The target is a DUF5615 domain-containing protein from Hyphomicrobiales.

Target sequence: MNLDFLIDECLHRRLVDLAAARGHLAEHVVRLGLAGTPDGLIAGAAVGRGAVLVTNNRRDFRRIYARLPRHPGLAVIVPNGPLALQARLFEGLMIHLEDHAPADCLVEIDAAGAVTLEPWSAARSD

Starting minibinder sequence: SIDRVFEELISSKNPRKGFAALALYFATLIEDGESKEEAEEAAEKILELAKKSNNEEVRKYGKKLYELFKEGDADALYDFYDELLKQ

Here is the predicted structure of the unmutated complex.
Amino acid sequence: MNLDFLIDECLHRRLVDLAAARGHLAEHVVRLGLAGTPDGLIAGAAVGRGAVLVTNNRRDFRRIYARLPRHPGLAVIVPNGPLALQARLFEGLMIHLEDHAPADCLVEIDAAGAVTLEPWSAARSD
Amino acid sequence: SIDRVFEELISSKNPRKGFAALALYFATLIEDGESKEEAEEAAEKILELAKKSNNEEVRKYGKKLYELFKEGDADALYDFYDELLKQ
């Protein structure tokens, strides 16, 4: 399945190249002129592009996506780390999402590479 | 720049998605209690850009977005977001 990603500014822009290598579309928020803009506009841009938002900032984006009855998906790379770690975890994330649609889901990948994908519920509270 | 992002969203090939993005943005500004002056400037800029469009849907959505923002009802903006993305 071909995916579309928007990569948040907390993550390295080279992740765009990893997505392309697997046949997916991706853009980085810096390349779109979104660096330093409010999270609501970043989330809006992801929705407007039909893209899964990929971020390390779990708390702020979870609050925003919790209000959305439909969206392309929110994907969190949980640990902080250098490019090598980000690349490994993003690869594992993409492999999982190629077989499990991310729309309307919160997706997380931890330091061990374990992926969770949970349907977003309007009854769920942060 | 944020103005360029607004222009791109309004000029989208899919104006429903572009205005859904803007409705989400304004809903979050209202809920978070952000600077009313900056939010009003953005809303006025978006309305002016939408008015110049040759696309009747863009003009309609721009007017609706501005009206909902001025009413200050974040729930109405989330409803508009959802309506725009249905289809």

All structures and changes in binding described here are computer predictions, not laboratory measurements.

## Design 1

L24E+Y78W gives a much poorer predicted binder than the starting design, which remains the parent. In the parent, binder Leu24 rests against target Ala43 and Leu68, and binder Tyr78 against target Arg67 and Leu68. The variant cannot be placed reliably on the target. Burying a charged glutamate against nonpolar residues is a likely problem, though the bulky tryptophan may contribute.

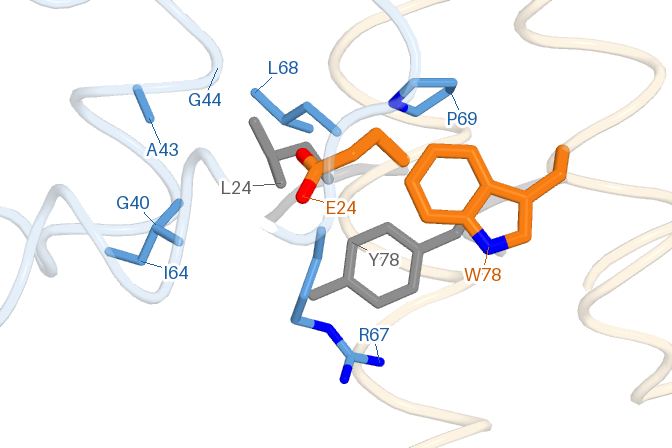
L24E+Y78W near target Ala43, Arg67 and Leu68, with old side chains in gray, new ones in orange and target residues in blue. Dashes in these pictures mark polar contacts in a single prediction; a bond that most other predictions lack is treated as absent in the text.

## Design 2

K17R+Y25F makes a better predicted binder and becomes the parent. In the binder's second helix, Lys17 lay against target Gly48, whereas Arg17 brushes the stretch from Val47 to Gly50. Binder Phe25 keeps target Leu41 but gives up the tyrosine's contacts with Pro38 and Gly40. Dropping the hydroxyl may suit this nonpolar patch, but the contacts do not clearly explain the gain.

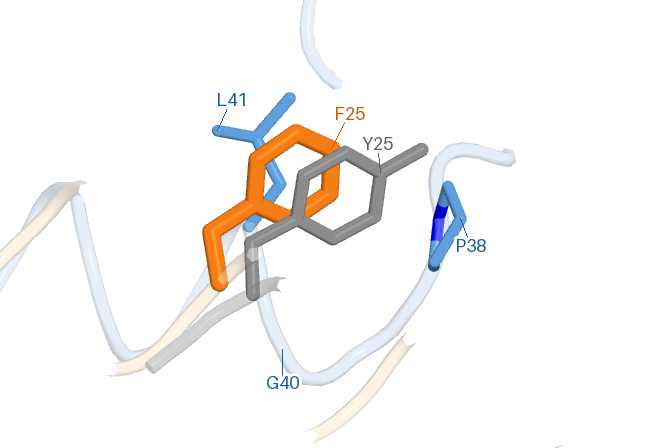
Y25F beside target Pro38, Gly40 and Leu41.

## Design 3

With L9H+Y81D, the design is a far poorer predicted binder. Tyr81, in the binder's fifth helix, covers target Val47, Leu68 and Pro69 and hydrogen-bonds to the Arg70 backbone. The short, charged aspartate holds none of these contacts, and binder Leu85 also loses target Arg70. Binder position 9 only grazes the target before and after, so losing the tyrosine is the likelier cause.

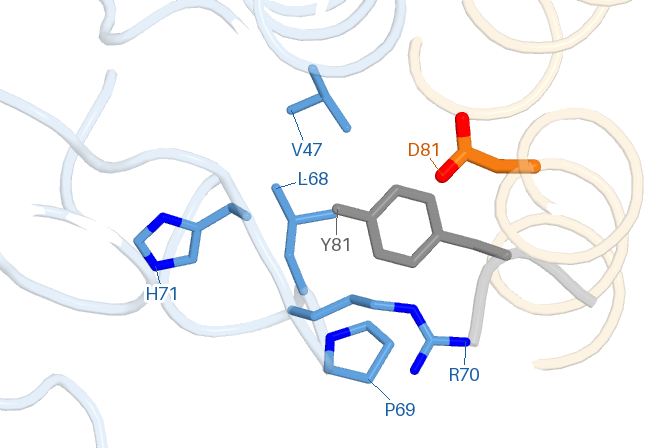
Y81D with target Val47, Leu68, Pro69 and Arg70.

## Design 4

F6L+L24H is a much poorer predicted binder than the parent. Binder Phe6 had contacted target Leu41, and binder Leu24 had met target Gly40, Ala43 and Leu68. No dependable bound arrangement emerges for the variant. A polar histidine ring plausibly fits the leucine's site badly, but its effect cannot be separated from that of F6L.

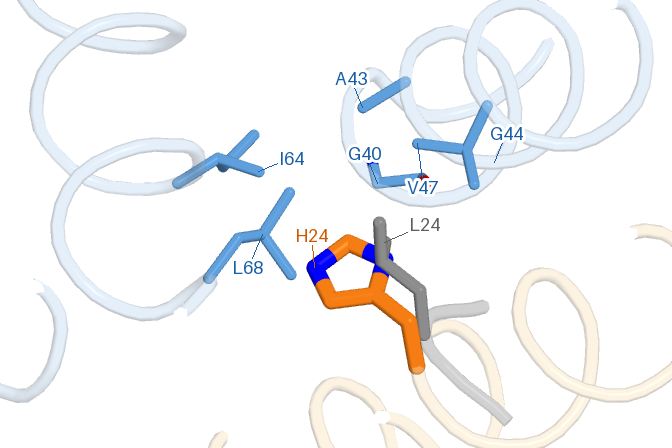
L24H among target Gly40, Ala43 and Leu68.

## Design 5

S12N+Y78W+K86W yields a far poorer predicted binder. Binder position 12 stays clear of the target, Trp78 retains target Arg67 and Leu68, and Trp86 replaces a like-charge approach to target Arg70 with packing. Those changes look harmless, but binder Ile2, Thr28 and Tyr81 each lose a contact, suggesting that the added bulk disturbs the fit elsewhere.

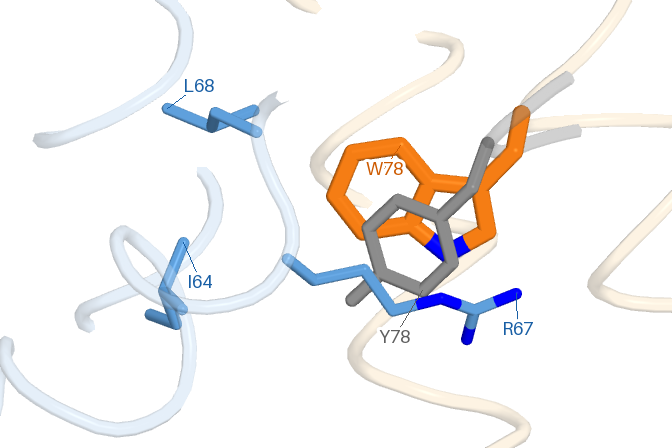
Y78W next to target Ile64, Arg67 and Leu68.

## Design 6

F25Y+E71K+L85A is a poorer predicted binder. The restored binder Tyr25 still meets target Leu41, and binder position 71 has no lasting contact in either form. Shortening binder Leu85 to alanine leaves only a glancing touch on target Arg70. Either that loss or the returning hydroxyl could be responsible, and the latter would agree with design 2.

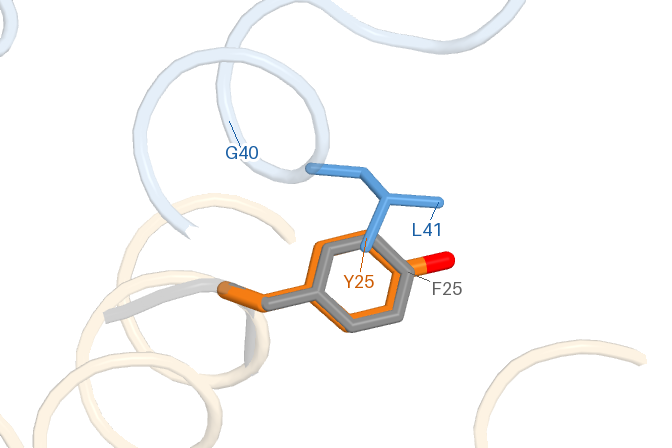
F25Y beside target Gly40 and Leu41.

## Design 7

Combining E31D+D32S+D82V produces a poorer predicted binder. Binder Asp31 preserves the salt bridge to target Arg67, but Ser32 loses the one to target Arg63. Binder Val82 stays against target Pro69 while giving up the bridge to Arg70. Removing two acids facing an arginine-rich surface probably weakens the charge match, though they need not matter equally.

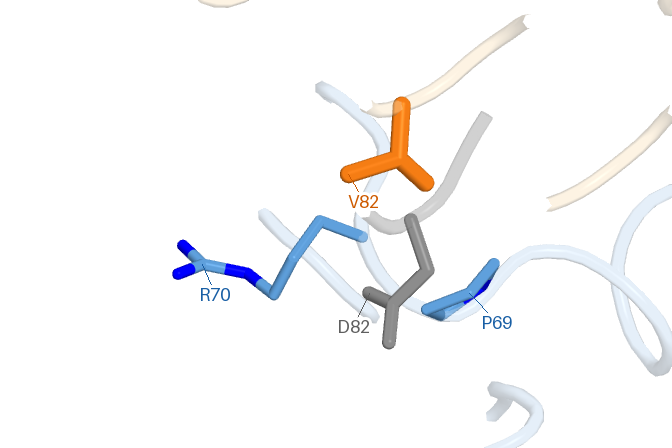
D82V with target Pro69 and Arg70.

## Design 8

L24V+F25L+Y81E results in a much poorer predicted binder. The binder shifts on the target: Val24 keeps target Leu68 but trades Gly40 and Ala43 for Gly44, while Leu25 reaches target Pro38, Gly40 and Leu41. Binder Glu81 merely skims the surface the tyrosine covered and lacks its hydrogen bond. As in design 3, an acid seems a poor replacement for that ring.

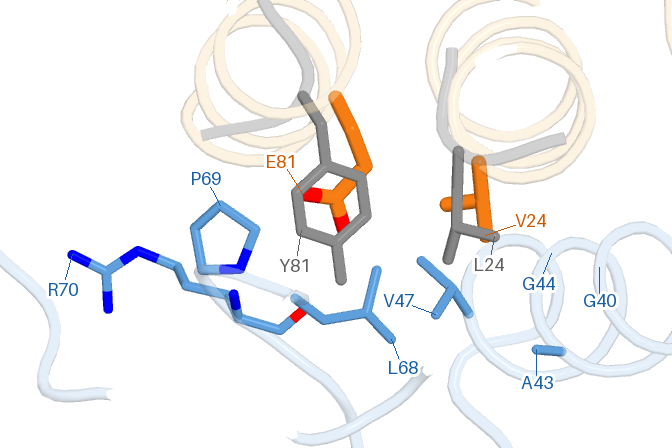
L24V+Y81E near target Ala43, Val47, Leu68 and Arg70.

## Design 9

V58T+D82S is about as good a predicted binder as the parent, and is not carried forward. Binder position 58 lies outside the interface. Ser82 loses the salt bridge to target Arg70 and most of the contact with Pro69. That bridge therefore looks dispensable, although new contacts from binder Ser1 and Arg17 may compensate. Its loss alone probably does not explain design 7.

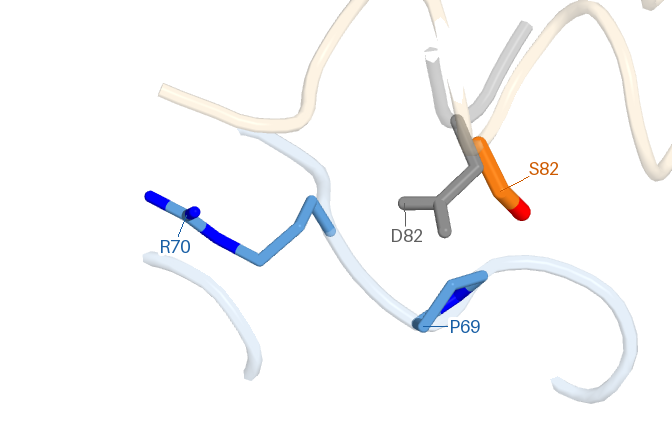
D82S beside target Pro69 and Arg70.

## Design 10

A21S+L24G makes a far poorer predicted binder. Binder Ser21 stays against target Gly44 and adds hydrogen bonds to the backbones of Gly44 and Gly48, but Gly24 loses all the leucine's contacts. The new bonds apparently cannot make up for the missing hydrophobic side chain, and glycine may also loosen the binder's helix.

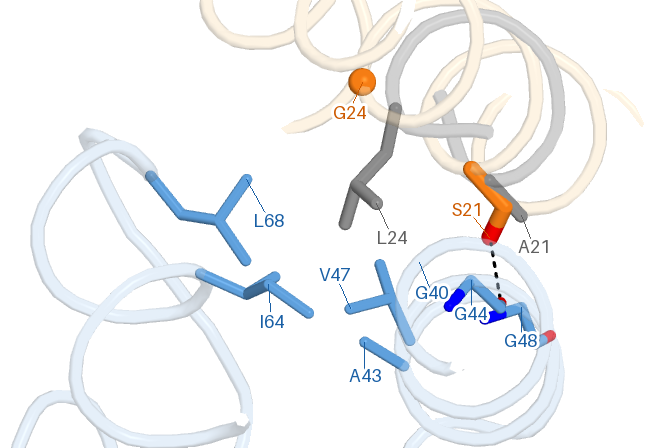
A21S+L24G facing target Ala43, Gly44, Gly48 and Leu68.

## Design 11

With A21V+L24I, the result is a much poorer predicted binder. Binder Val21 still meets target Gly44, while Ile24 keeps target Leu68 and moves from Gly40 and Ala43 to Gly44 and Val47. The contacts alone hardly explain so large a drop. Both new side chains branch at the beta carbon, which may strain the helix or crowd its approach to the target.

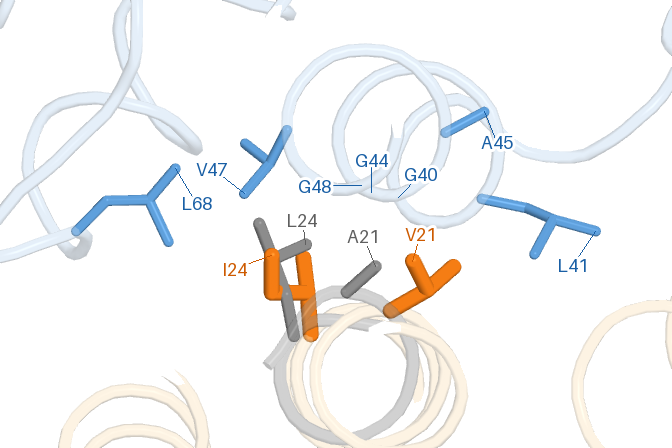
A21V+L24I near target Gly44, Val47 and Leu68.

## Design 12

V5T+E34D+Y78F is a better predicted binder, and all three substitutions pass into the new parent. Binder Thr5 keeps target Leu34 but leaves Leu41, and loop position 34 of the binder remains out of contact. Phe78 holds target Arg67 and Leu68 as the tyrosine did, so the hydroxyl seems unnecessary. Binder Ser1 and Arg17 gain hydrogen bonds to the backbones of target Leu32 and Gly48, respectively. These may help, but no single substitution can be credited.

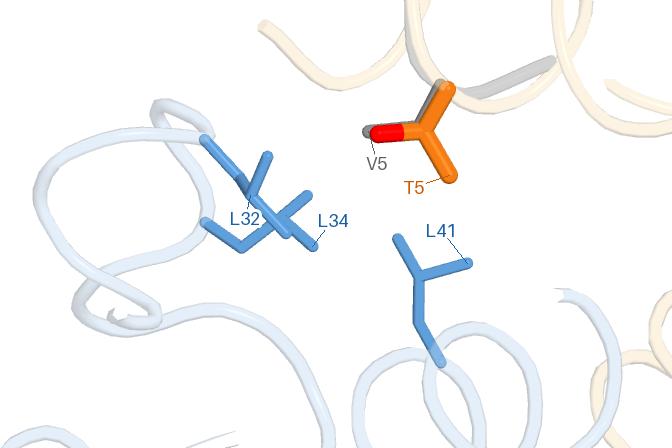
V5T with target Leu32, Leu34 and Leu41.

## Design 13

S1V+D75E+Y81F gives a far poorer predicted binder than this parent. Binder Glu75 maintains the salt bridge to target Arg67, but Val1 loses the backbone hydrogen bond to target Leu32. Binder Phe81 retains only target Val47, with no hydroxyl to bond to the Arg70 backbone, and the binder changes position. The hydroxyl may help hold the helix in register, though S1V could share the blame.

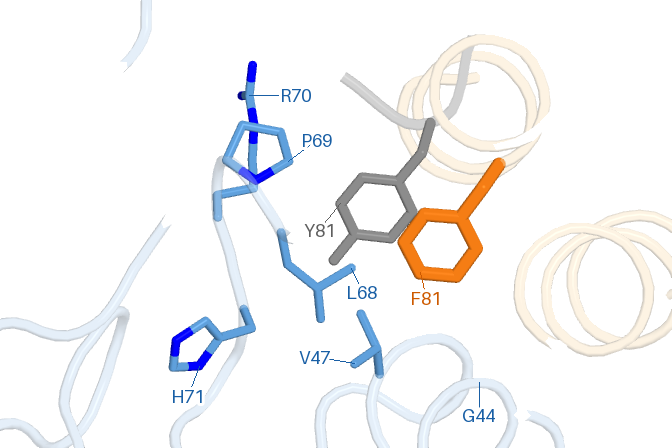
Y81F among target Val47, Leu68, Pro69 and Arg70.

## Design 14

R17N+D82W is a much poorer predicted binder. Binder Arg17 had stretched along target Val47, Gly48 and Gly50, bonding to the Gly48 backbone, while the shorter asparagine scarcely reaches Gly48. Binder Trp82 lies against target Pro69 and Arg70 without a salt bridge. Since serine was tolerated there, the lost arginine or the tryptophan's bulk is a likelier cause than the missing acid.

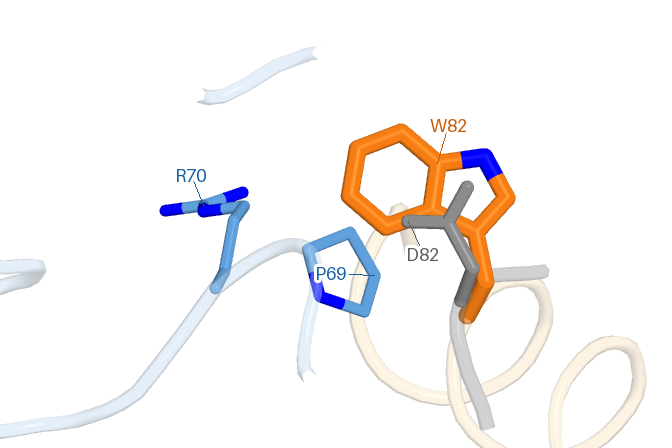
D82W next to target Pro69 and Arg70.

## Design 15

S12N+A21G produces a better predicted binder and takes over as parent. Asn12, in a binder loop, hydrogen-bonds to the backbone of target Gly48, whereas serine had no stable contact. Binder Gly21 only brushes target Gly44 and Val47, where alanine pressed on Gly44. Asn12 made no such bond in design 5, so removing the methyl group may help it reach, although other residues also differ.

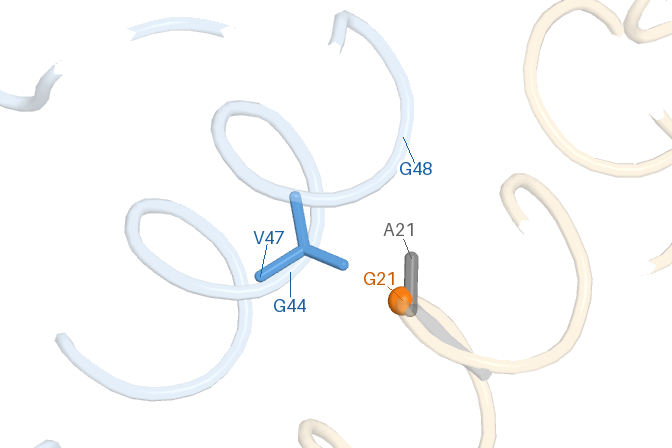
A21G opposite target Gly44, Val47 and Gly48.

## Design 16

F78L+Y81Q+L85A is a poorer predicted binder, so the parent stands. Binder Leu78 keeps target Arg67 but loses Leu68, and Ala85 still contacts target Arg70. Binder Gln81 gives up target Val47 and Pro69 yet retains Leu68 and the hydrogen bond to the Arg70 backbone. That bond may be why the drop is milder than in the other designs replacing Tyr81.

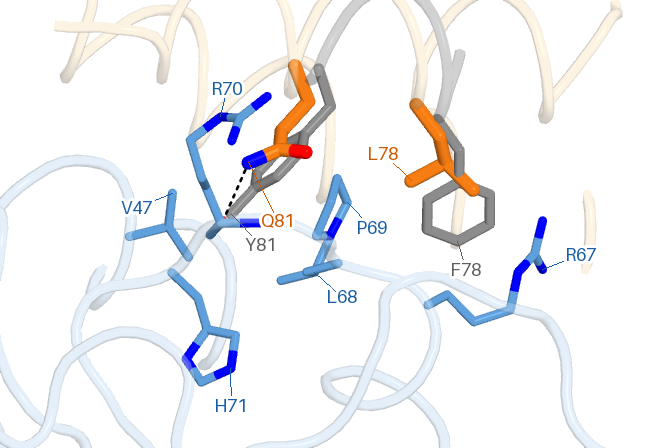
F78L+Y81Q near target Val47, Arg67, Leu68 and Arg70.

## What the predictions favor

The best overall is design 15, a far better predicted binder than the start. It carries V5T+S12N+K17R+A21G+Y25F+E34D+Y78F.

Final sequence: SIDRTFEELISNKNPRRGFAGLALFFATLIEDGDSKEEAEEAAEKILELAKKSNNEEVRKYGKKLYELFKEGDADALFDFYDELLKQ

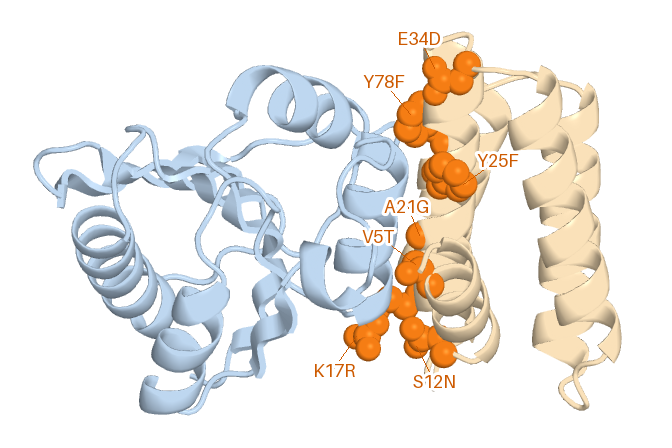
The final complex, with the target in pale blue, the binder in pale orange and side chains that differ from the start as orange spheres.

Every design changes several residues, so preferences at single positions are inferences. The predictions most consistently favor keeping binder Leu24, against target Ala43, Gly44 and Leu68, and binder Tyr81, which pairs a ring over target Val47, Leu68 and Pro69 with a hydrogen bond to the Arg70 backbone. Phenylalanine suits binder position 25, at target Pro38, Gly40 and Leu41, and position 78, at target Arg67 and Leu68.

Around target Gly44 and Gly48, where the backbone is exposed, the favored binder combines a tiny residue at 21, a long arginine at 17 and a hydrogen-bonding asparagine at 12. Binder acids meet the target's arginines: Glu8 pairs with Arg49, Asp32 with Arg63, Glu31 and Asp75 with Arg67, and Asp82 with Arg70, though this last pair appears expendable.

The predictions disfavor designs with charged, polar, smaller or beta-branched replacements for binder Leu24, those that lose the ring or hydroxyl of Tyr81, those with tryptophan at 78 or 82, and those that remove the acids at 32 and 82 together.